# Side-chain changes in a minibinder for a DUF4286 family protein

The target is a DUF4286 family protein from Paludibacter.

Target sequence: MYIYNTTFCLEDSALDDWKSWLDEQYIPMMTADGSFTDVRIFRVLAENAGDSFSISVQFSVEALVNVQRWQKEKEQQMALDITRRFGTKVLYFSTVLEVLV

Starting binder: SRSREFRRVARERREEFERASSDGARSRRDRRFFRAAARFFRFVEDADLDDEEERRDIDAQLRAFLLQVEALGPDEAVEELVGALRRLLAILRQ

Predicted structure:
Amino acid sequence: MYIYNTTFCLEDSALDDWKSWLDEQYIPMMTADGSFTDVRIFRVLAENAGDSFSISVQFSVEALVNVQRWQKEKEQQMALDITRRFGTKVLYFSTVLEVLV
Amino acid sequence: SRSREFRRVARERREEFERASSDGARSRRDRRFFRAAARFFRFVEDADLDDEEERRDIDAQLRAFLLQVEALGPDEAVEELVGALRRLLAILRQ
């Protein structure tokens, strides 16, 4: 069992538009085929940047191959879609976590 | 070794980006860019590159971050970050 964590680095001014994108586009896209489940969303408290902050969006995923397939088939288009919609106000990176307990 | 070279370069770039992220002479946009870059480089600096699966994940993460940054179009801050990302990818793939 793994967690696919994506950290979004947001400018304050993008928060409302990003929330709409998250709910209307991102979560539906990630969960469409059942590979990613159980979304949890966290504000990263240690990130104090004044005019920006970070949000962690985490999904449960059963196997690394599901993450690799996502990266190969979908992530490139998502990266372009984010840049088109948000410009420089949203950047992201992802990490894969293994559940130990 | 490649792992030691990768980690050294990742640390060097992270430290530069941390300094840039609080440099009052830089624009607000550039400081934000370099804060995100520093966070990413901290993540890759800590990776265990002797583990094959972790190496593949780091390669994928470098490529995904590079794609976002390249899509922003050219300017000095973008080019600095692109150069650093490409250097790490080159080391990883030696």
């Amino acid at each position: 069992m793994y967690i696919y964590n994506t950290t979004f680095c947001l400018e304050d001014s993008a928060l409302d538009d990003w929330k709409s994108w998250l709910d209307e586009q991102y979560i539906p896209m990630m969960t469409a085929d059942g590979s990613f489940t159980d979304v949890r969303i966290f504000r990263v408290l240690a990130e104090n940047a004044g005019d920006s902050f970070s949000i962690s969006v985490q999904f449960s995923v059963e196997a690394l191959v599901n993450v690799q397939r996502w990266q190969k088939e979908k992530e490139q288009q998502m990266a372009l879609d984010i840049t088109r919609r948000f410009g420089t106000k949203v950047l992201y990176f992802s990490t894969v976590l293994e559940v130990l307990v | 070794s490649r792992s030691r070279e990768f980690r050294r370069v990742a640390r060097e770039r992270r430290e530069e980006f941390e300094r840039a992220s609080s440099d009052g002479a830089r624009s607000r946009r550039d400081r934000r860019f370099f804060r995100a870059a520093a966070r990413f480089f901290r993540f890759v600096e800590d990776a265990d590159l002797d583990d094959e699966e972790e190496r593949r994940d780091i390669d994928a993460q470098l490529r995904a971050f590079l794609l976002q940054v390249e899509a922003l179009g050219p300017d000095e801050a973008v080019e600095e970050l692109v150069g650093a990302l490409r250097r790490l990818l080159a080391i990883l793939r030696q």

Every structure here, and every gain or loss in binding, is a computed prediction that no measurement has confirmed.

## Ala60 to Met

Would the Ala60 to Met variant bind less well than the starting design? Yes, it is predicted to bind far less well. Ala60, on the binder's third helix, only grazes the target's Gln71, while methionine packs against both Gln71 and Lys72. The added contact does not explain the loss, though a long side chain may crowd this spot. The starting design remains the running best.

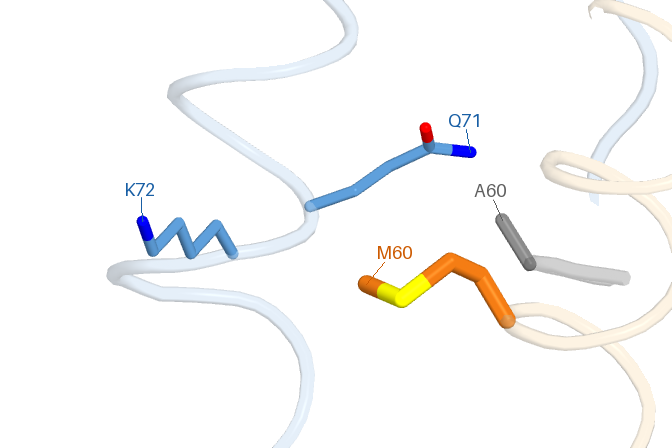
Binder Ala60 to Met beside Gln71 and Lys72, with the old side chain gray, the new one orange and the target's residues blue. Throughout, dashed lines are the polar contacts of just the one model drawn; the text follows the consensus of the predictions, so the two can differ.

## Arg32 to Phe

Does Arg32 to Phe make this a better binder? Yes, the prediction is that it does. On the binder's second helix, Arg32 packs against the target's Glu11 and Ser52 and forms a salt bridge with Glu11. Phenylalanine gives up the bridge, keeps both neighbors and adds the target's Cys9, Leu10 and Lys89. The binder's Ala36 also gains contact with the target's Leu91.

A flat, nonpolar ring probably covers this patch of strand well enough to outweigh the lost charge pair. Phe32 joins the running best.

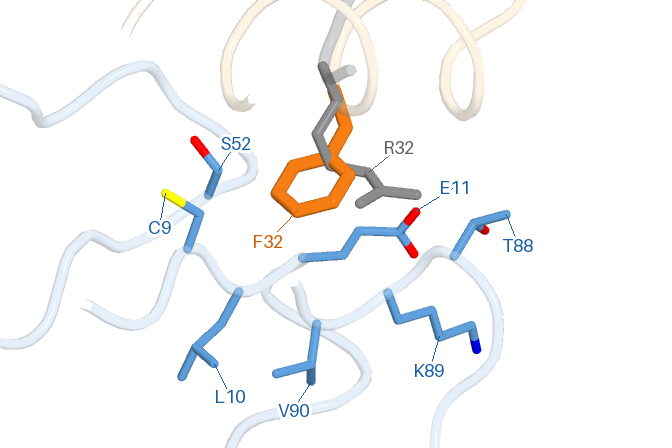
Binder Arg32 to Phe among the target's Cys9, Leu10, Glu11, Ser52 and Lys89.

## Arg28 to Ser

Does Arg28 to Ser weaken the interaction? Yes, the modelled interaction weakens. From the binder's second helix, Arg28 forms salt bridges with the target's Asp12 and Asp51. Serine, short and uncharged, only brushes Asp51. These acidic residues seem to call for a positive charge with a long reach, and Arg28 stays.

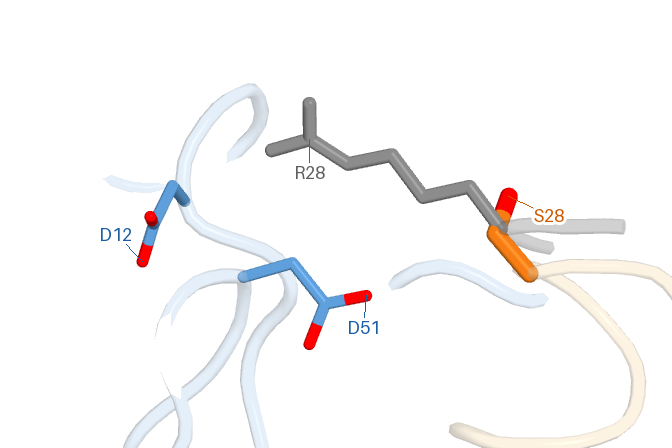
Binder Arg28 to Ser near the target's Asp12 and Asp51.

## Phe40 to Glu

Does Phe40 to Glu hurt binding? Yes, it is predicted to hurt badly. Phe40, on the binder's second helix, rests against Phe93 on a target strand. With glutamate there, no reliable bound arrangement emerges. A likely reason is the cost of taking a charged group out of water and placing it against a nonpolar ring. The change is dropped.

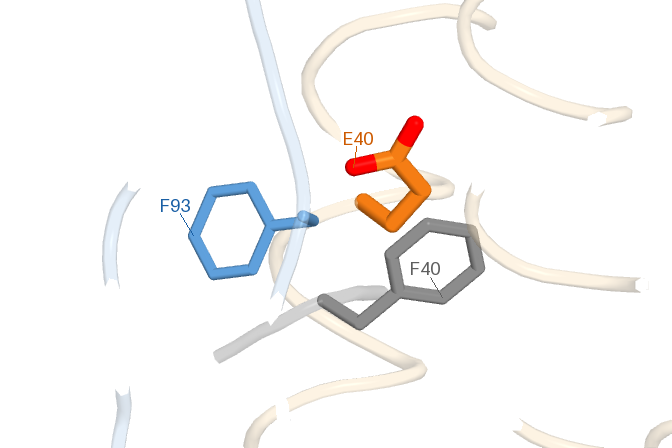
Binder Phe40 to Glu beside the target's Phe93.

## Phe40 to Ala

Would the Phe40 to Ala variant bind less well than the running best? No, it is expected to bind about as well. Alanine still touches the target's Phe93, and the binder's Val44 now does too. The binder's Asp57 and Ala60 engage the target's Gln71, while its Phe65 loses the target's Leu91.

Taken with the glutamate result, this suggests that nonpolar character matters more than size at position 40. With no gain to carry forward, Phe40 stays.

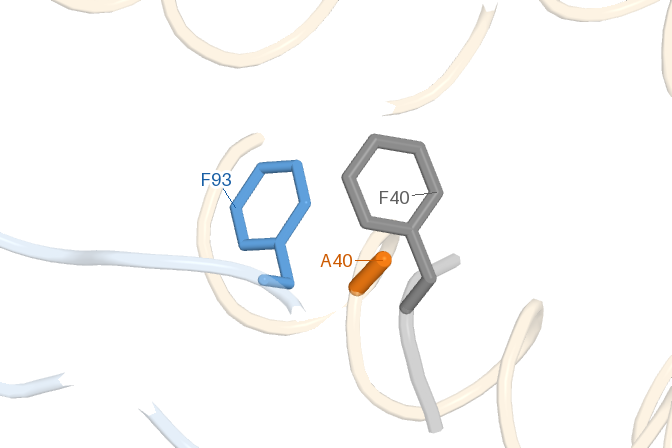
Binder Phe40 to Ala beside the target's Phe93.

## Arg39 to Ile

Does Arg39 to Ile improve the binder? No, it makes a worse one in the prediction. Arg39, on the binder's second helix, has a salt bridge and a backbone hydrogen bond with the target's Glu47, hydrogen-bonds to its Ser54 and packs against its Phe93. Isoleucine keeps only Phe93, and contacts elsewhere are both gained and lost. A short, branched side chain may lack the reach to replace what arginine provides, so Arg39 is kept.

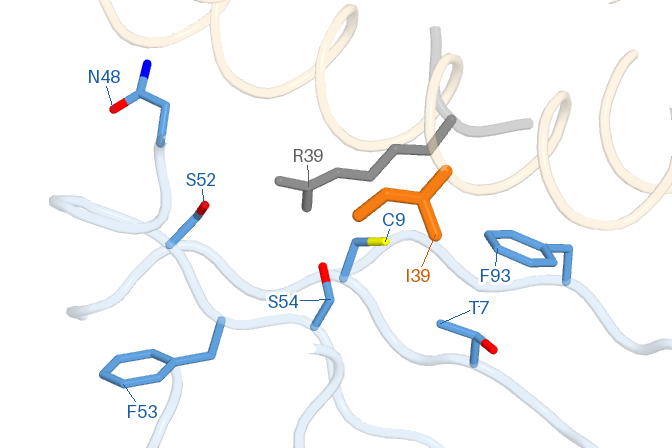
Binder Arg39 to Ile near the target's Cys9, Ser54 and Phe93.

## Arg28 to Ile

Does Arg28 to Ile loosen the binder's hold on the target? Yes, the predicted interaction is much weaker. The salt bridges to the target's Asp12 and Asp51 vanish, and isoleucine finds no lasting contact in their place. As with serine, the missing charge is the likely cause, though the contacts say little about why isoleucine costs more. Arg28 stays.

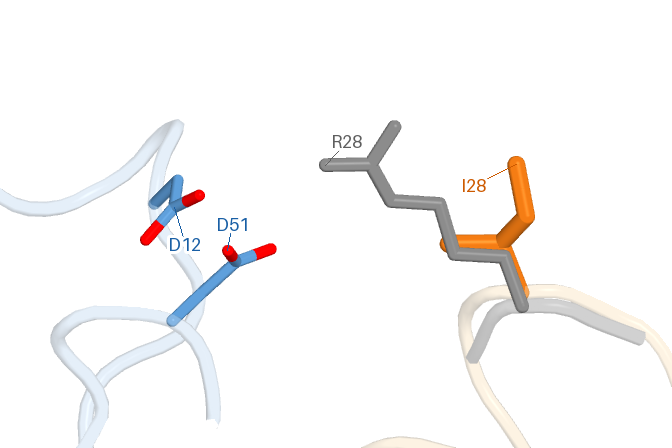
Binder Arg28 to Ile near the target's Asp12 and Asp51.

## Gln61 to Met

Is Gln61 to Met bad for binding? Yes, binding is predicted to suffer. Gln61, on the binder's third helix, packs against the target's Ser94 and hydrogen-bonds to its backbone. Methionine is similar in size but has no amide, and it merely skims Ser94 and Thr95. The binder's Phe65, Leu67 and Ala71 also lose contacts, although its Arg29 gains a hydrogen bond to the target's Thr88.

The glutamine's bond to the strand may help seat the whole helix. The running best keeps it.

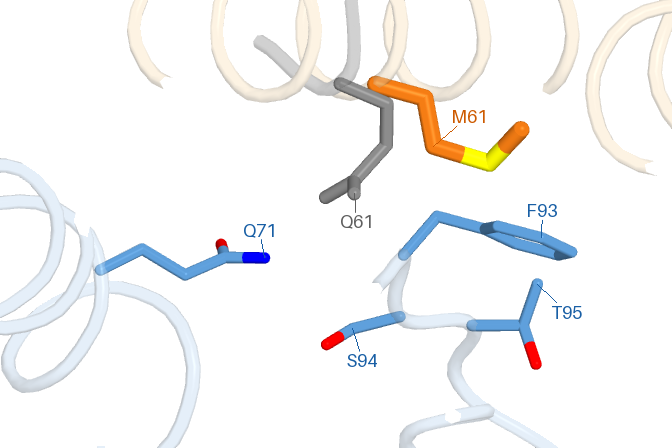
Binder Gln61 to Met beside the target's Ser94 and Thr95.

## Arg35 to Ile

Would the Arg35 to Ile variant bind less well than the running best? Yes, far less well, by the prediction. Arg35 reaches from the binder's second helix to pack on the target's Ala49, form a salt bridge with Asp51 and hydrogen-bond to Ser52. Isoleucine makes only glancing contact with Ala49 and Ser52, and the binder's Leu72 loses the target's Thr83. This polar loop and the adjoining strand appear to need a charged hydrogen-bond donor, so Arg35 remains.

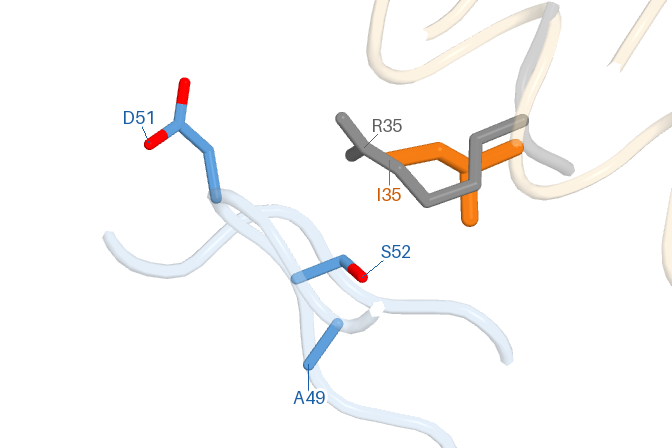
Binder Arg35 to Ile near the target's Ala49, Asp51 and Ser52.

## Arg42 to Ile

Does Arg42 to Ile make this a better binder? No, the computed result is a worse one. Neither side chain at this position on the binder's second helix keeps in touch with the target, so direct contacts do not explain the loss. The effect may be indirect: the binder's Phe65, Leu67 and Leu72 all lose packing, while its Arg35 gains a hydrogen bond to the backbone of the target's Asn48. The change is set aside.

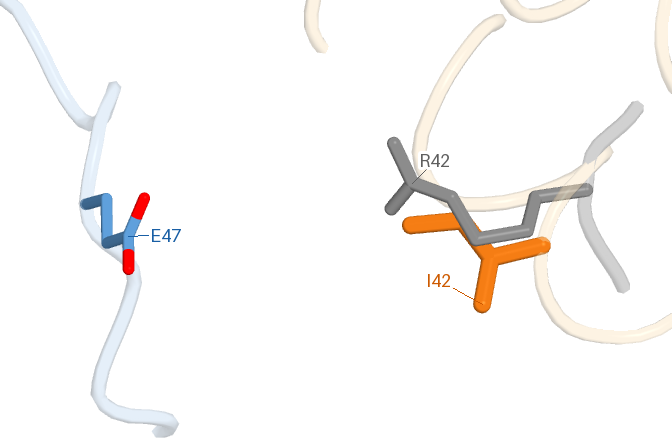
Binder Arg42 to Ile, shown with the target's Glu47.

## Ala36 to Asn

Does Ala36 to Asn weaken the interaction? Yes, it is predicted to. Ala36, on the binder's second helix, sits against Cys9 and Leu91 of the target's strands. Asparagine keeps Cys9 but loses Leu91, and the binder's Gln68 loses Leu91 as well. A larger, polar group probably fits this nonpolar spot less well than a methyl does. Ala36 stays.

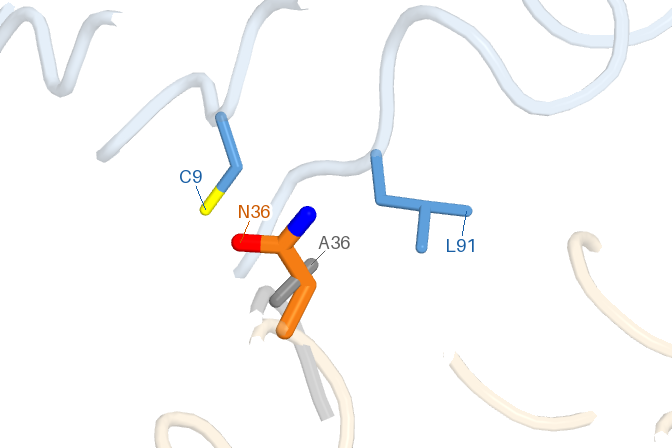
Binder Ala36 to Asn beside the target's Cys9 and Leu91.

## Gln61 to Trp

Does Gln61 to Trp hurt binding? Yes, the predicted damage is large. Glutamine hydrogen-bonds to the backbone of the target's Ser94, whereas the tryptophan variant cannot be placed on the target with confidence. The methionine result already suggested that the amide matters, and a bulky double ring may add crowding to its loss. Gln61 is retained.

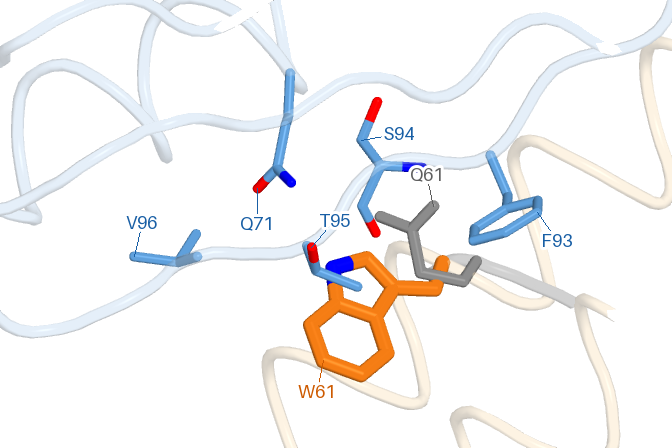
Binder Gln61 to Trp near the target's Phe93, Ser94, Thr95 and Val96.

## Ala71 to Gly

Would the Ala71 to Gly variant bind less well than the running best? No, predicted binding is about the same. Ala71, on the binder's third helix, packs on Thr83 in a target helix, which glycine hardly reaches. The binder's Leu67 and Leu72 also lose contact with the target's Leu80 and Thr83, respectively. This bit of packing seems to contribute little, but removing it gains nothing, so Ala71 stays.

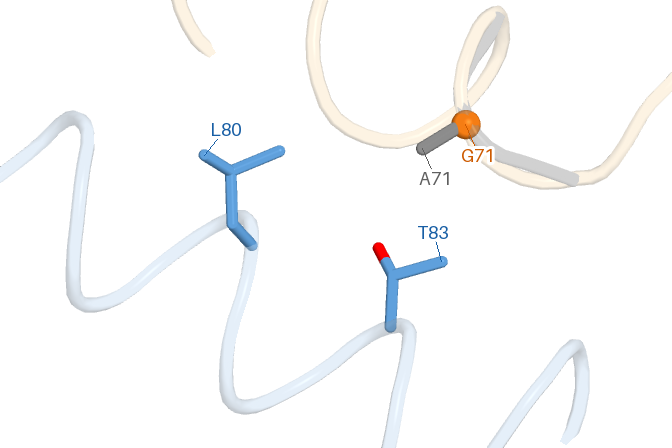
Binder Ala71 to Gly near the target's Leu80 and Thr83.

## Phe32 to Trp

Does Phe32 to Trp improve the binder? No, it is predicted to be far worse. Tryptophan keeps all of phenylalanine's partners on the target, adds Thr88, Val90 and Leu91, and hydrogen-bonds to the backbone of Leu10. The binder's Arg35 also bonds to the backbone of the target's Asn48. However, the binder's Arg29, Ala36 and Leu72 lose the target's Thr88, Leu91 and Thr83, respectively.

The larger ring may win its contacts by displacing its neighbors, a reminder that touching more residues need not mean fitting better. Phe32 stays.

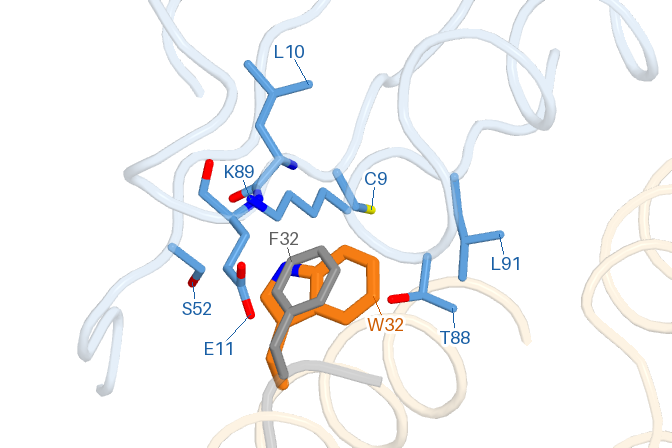
Binder Phe32 to Trp among the target's Cys9, Leu10, Glu11, Thr88, Lys89 and Leu91.

## Gln68 to Pro

Does Gln68 to Pro weaken the interaction? Yes, the modelled interaction is far weaker. Gln68, within the binder's third helix, packs against the target's Leu91 and Tyr92 and hydrogen-bonds to the Tyr92 backbone. The proline variant yields no trustworthy complex. Proline cannot make that bond and tends to kink helices, and either could be responsible. The change is dropped.

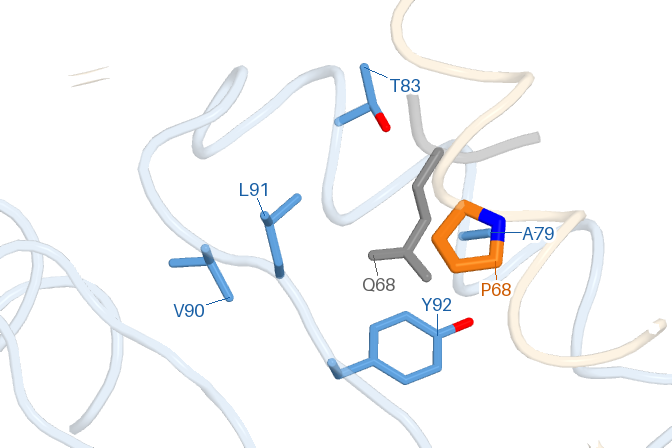
Binder Gln68 to Pro near the target's Ala79, Thr83, Leu91 and Tyr92.

## Asp57 to Gln

Is Asp57 to Gln bad for binding? No, it is predicted to help. Asp57, on the binder's third helix, scarcely meets the target's Gln71. Glutamine, longer and uncharged, hydrogen-bonds to Gln71 and packs against the target's Val96. The binder's Glu53, Ala64 and Phe65 also gain packing on the target's Leu64, Glu75 and Tyr92, respectively.

The extra reach likely lets one side chain engage both a target helix and a strand. Gln57 joins Phe32 in the running best.

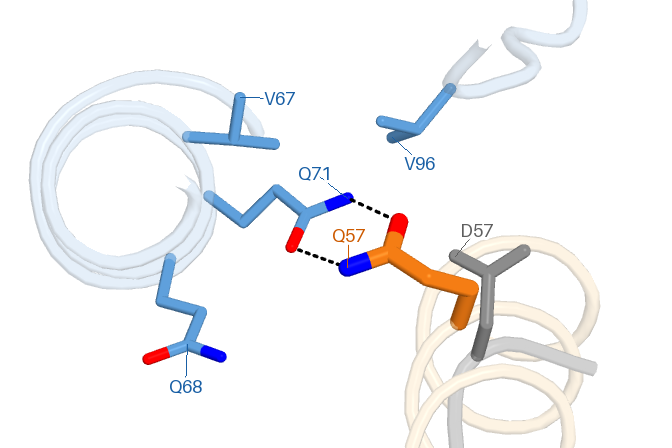
Binder Asp57 to Gln near the target's Val67, Gln68, Gln71 and Val96.

## Leu67 to Arg

Would the Leu67 to Arg variant bind less well than the running best? Yes, weaker binding is predicted. From the binder's third helix, Leu67 lies against Gln76, Ala79 and Leu80 on a target helix. Arginine keeps only Gln76. The binder's Ala64 also loses the target's Glu75, and its Gln68 loses a backbone hydrogen bond to the target's Thr83. This largely nonpolar patch probably has little to offer a charge, so Leu67 stays.

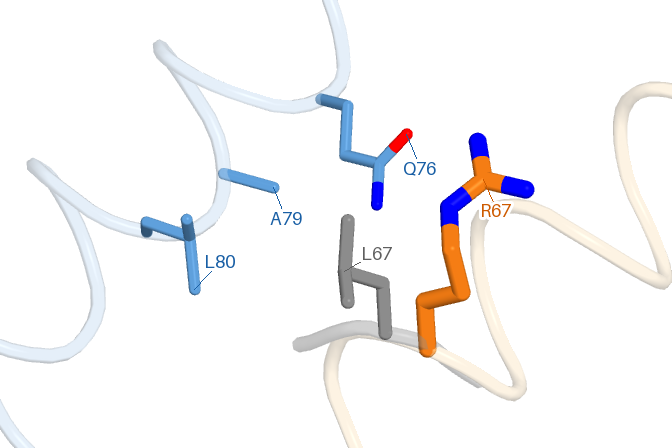
Binder Leu67 to Arg beside the target's Gln76, Ala79 and Leu80.

## Arg39 to Met

Does Arg39 to Met make this a better binder? No, it is essentially no different in the prediction. Methionine gives up the salt bridge and packing with the target's Glu47, keeps Phe93 and adds Cys9. Isoleucine also lost the bridge but did not reach Cys9, which suggests that a long, flexible side chain can make up for the charge with nonpolar contact. Arg39 is kept.

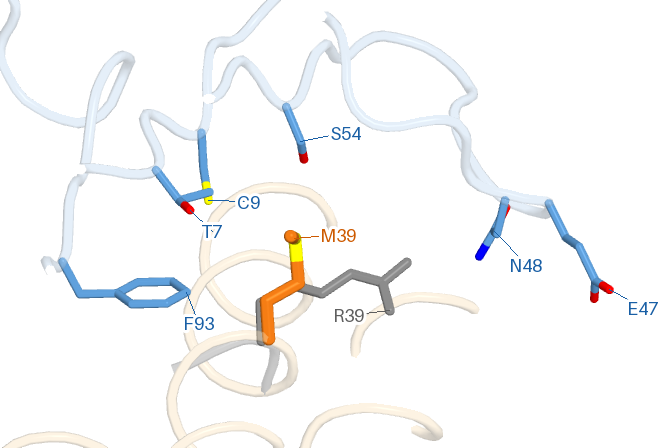
Binder Arg39 to Met near the target's Cys9, Glu47 and Phe93.

## What this target wants

The best design overall carries Arg32 to Phe and Asp57 to Gln. It is predicted to bind far better than the starting design, with a confidently modelled interface.

Final binder: SRSREFRRVARERREEFERASSDGARSRRDRFFFRAAARFFRFVEDADLDDEEERRQIDAQLRAFLLQVEALGPDEAVEELVGALRRLLAILRQ

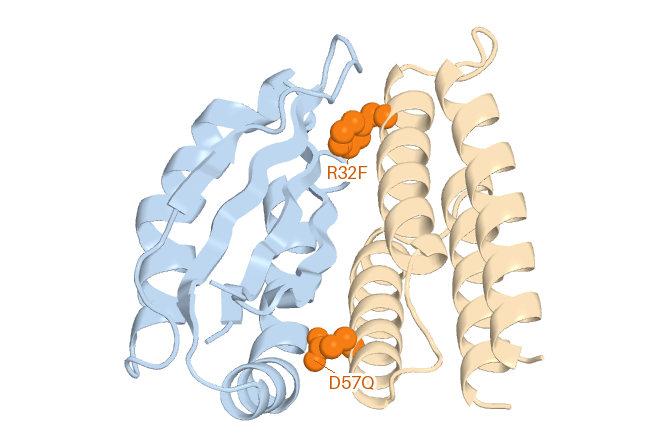
The whole final complex, with the target pale blue, the binder pale orange and the side chains that differ from the start as orange spheres.

On the binder's second helix, the predictions favor arginines at 28 and 35 facing the target's Asp51, and nonpolar side chains over its Cys9, Leu91 and Phe93. That means phenylalanine at 32, alanine at 36, and phenylalanine or alanine at 40. Position 39 appears to need length, supplied by arginine or methionine.

On the third helix, they favor glutamines at 57, 61 and 68, which hydrogen-bond to the target's Gln71 and the backbones of its Ser94 and Tyr92. They also favor leucine at 67 against the target's helix and a small residue at 60, while 71 accepts alanine or glycine.

The predictions argue against removing the charge at binder positions 28 or 35, putting polar or charged groups at 36, 40 or 67, and oversizing 32, 60 or 61. Methionine at 61, proline at 68 and isoleucine at 39 or 42 are also disfavored, even though position 42 makes no steady contact with the target.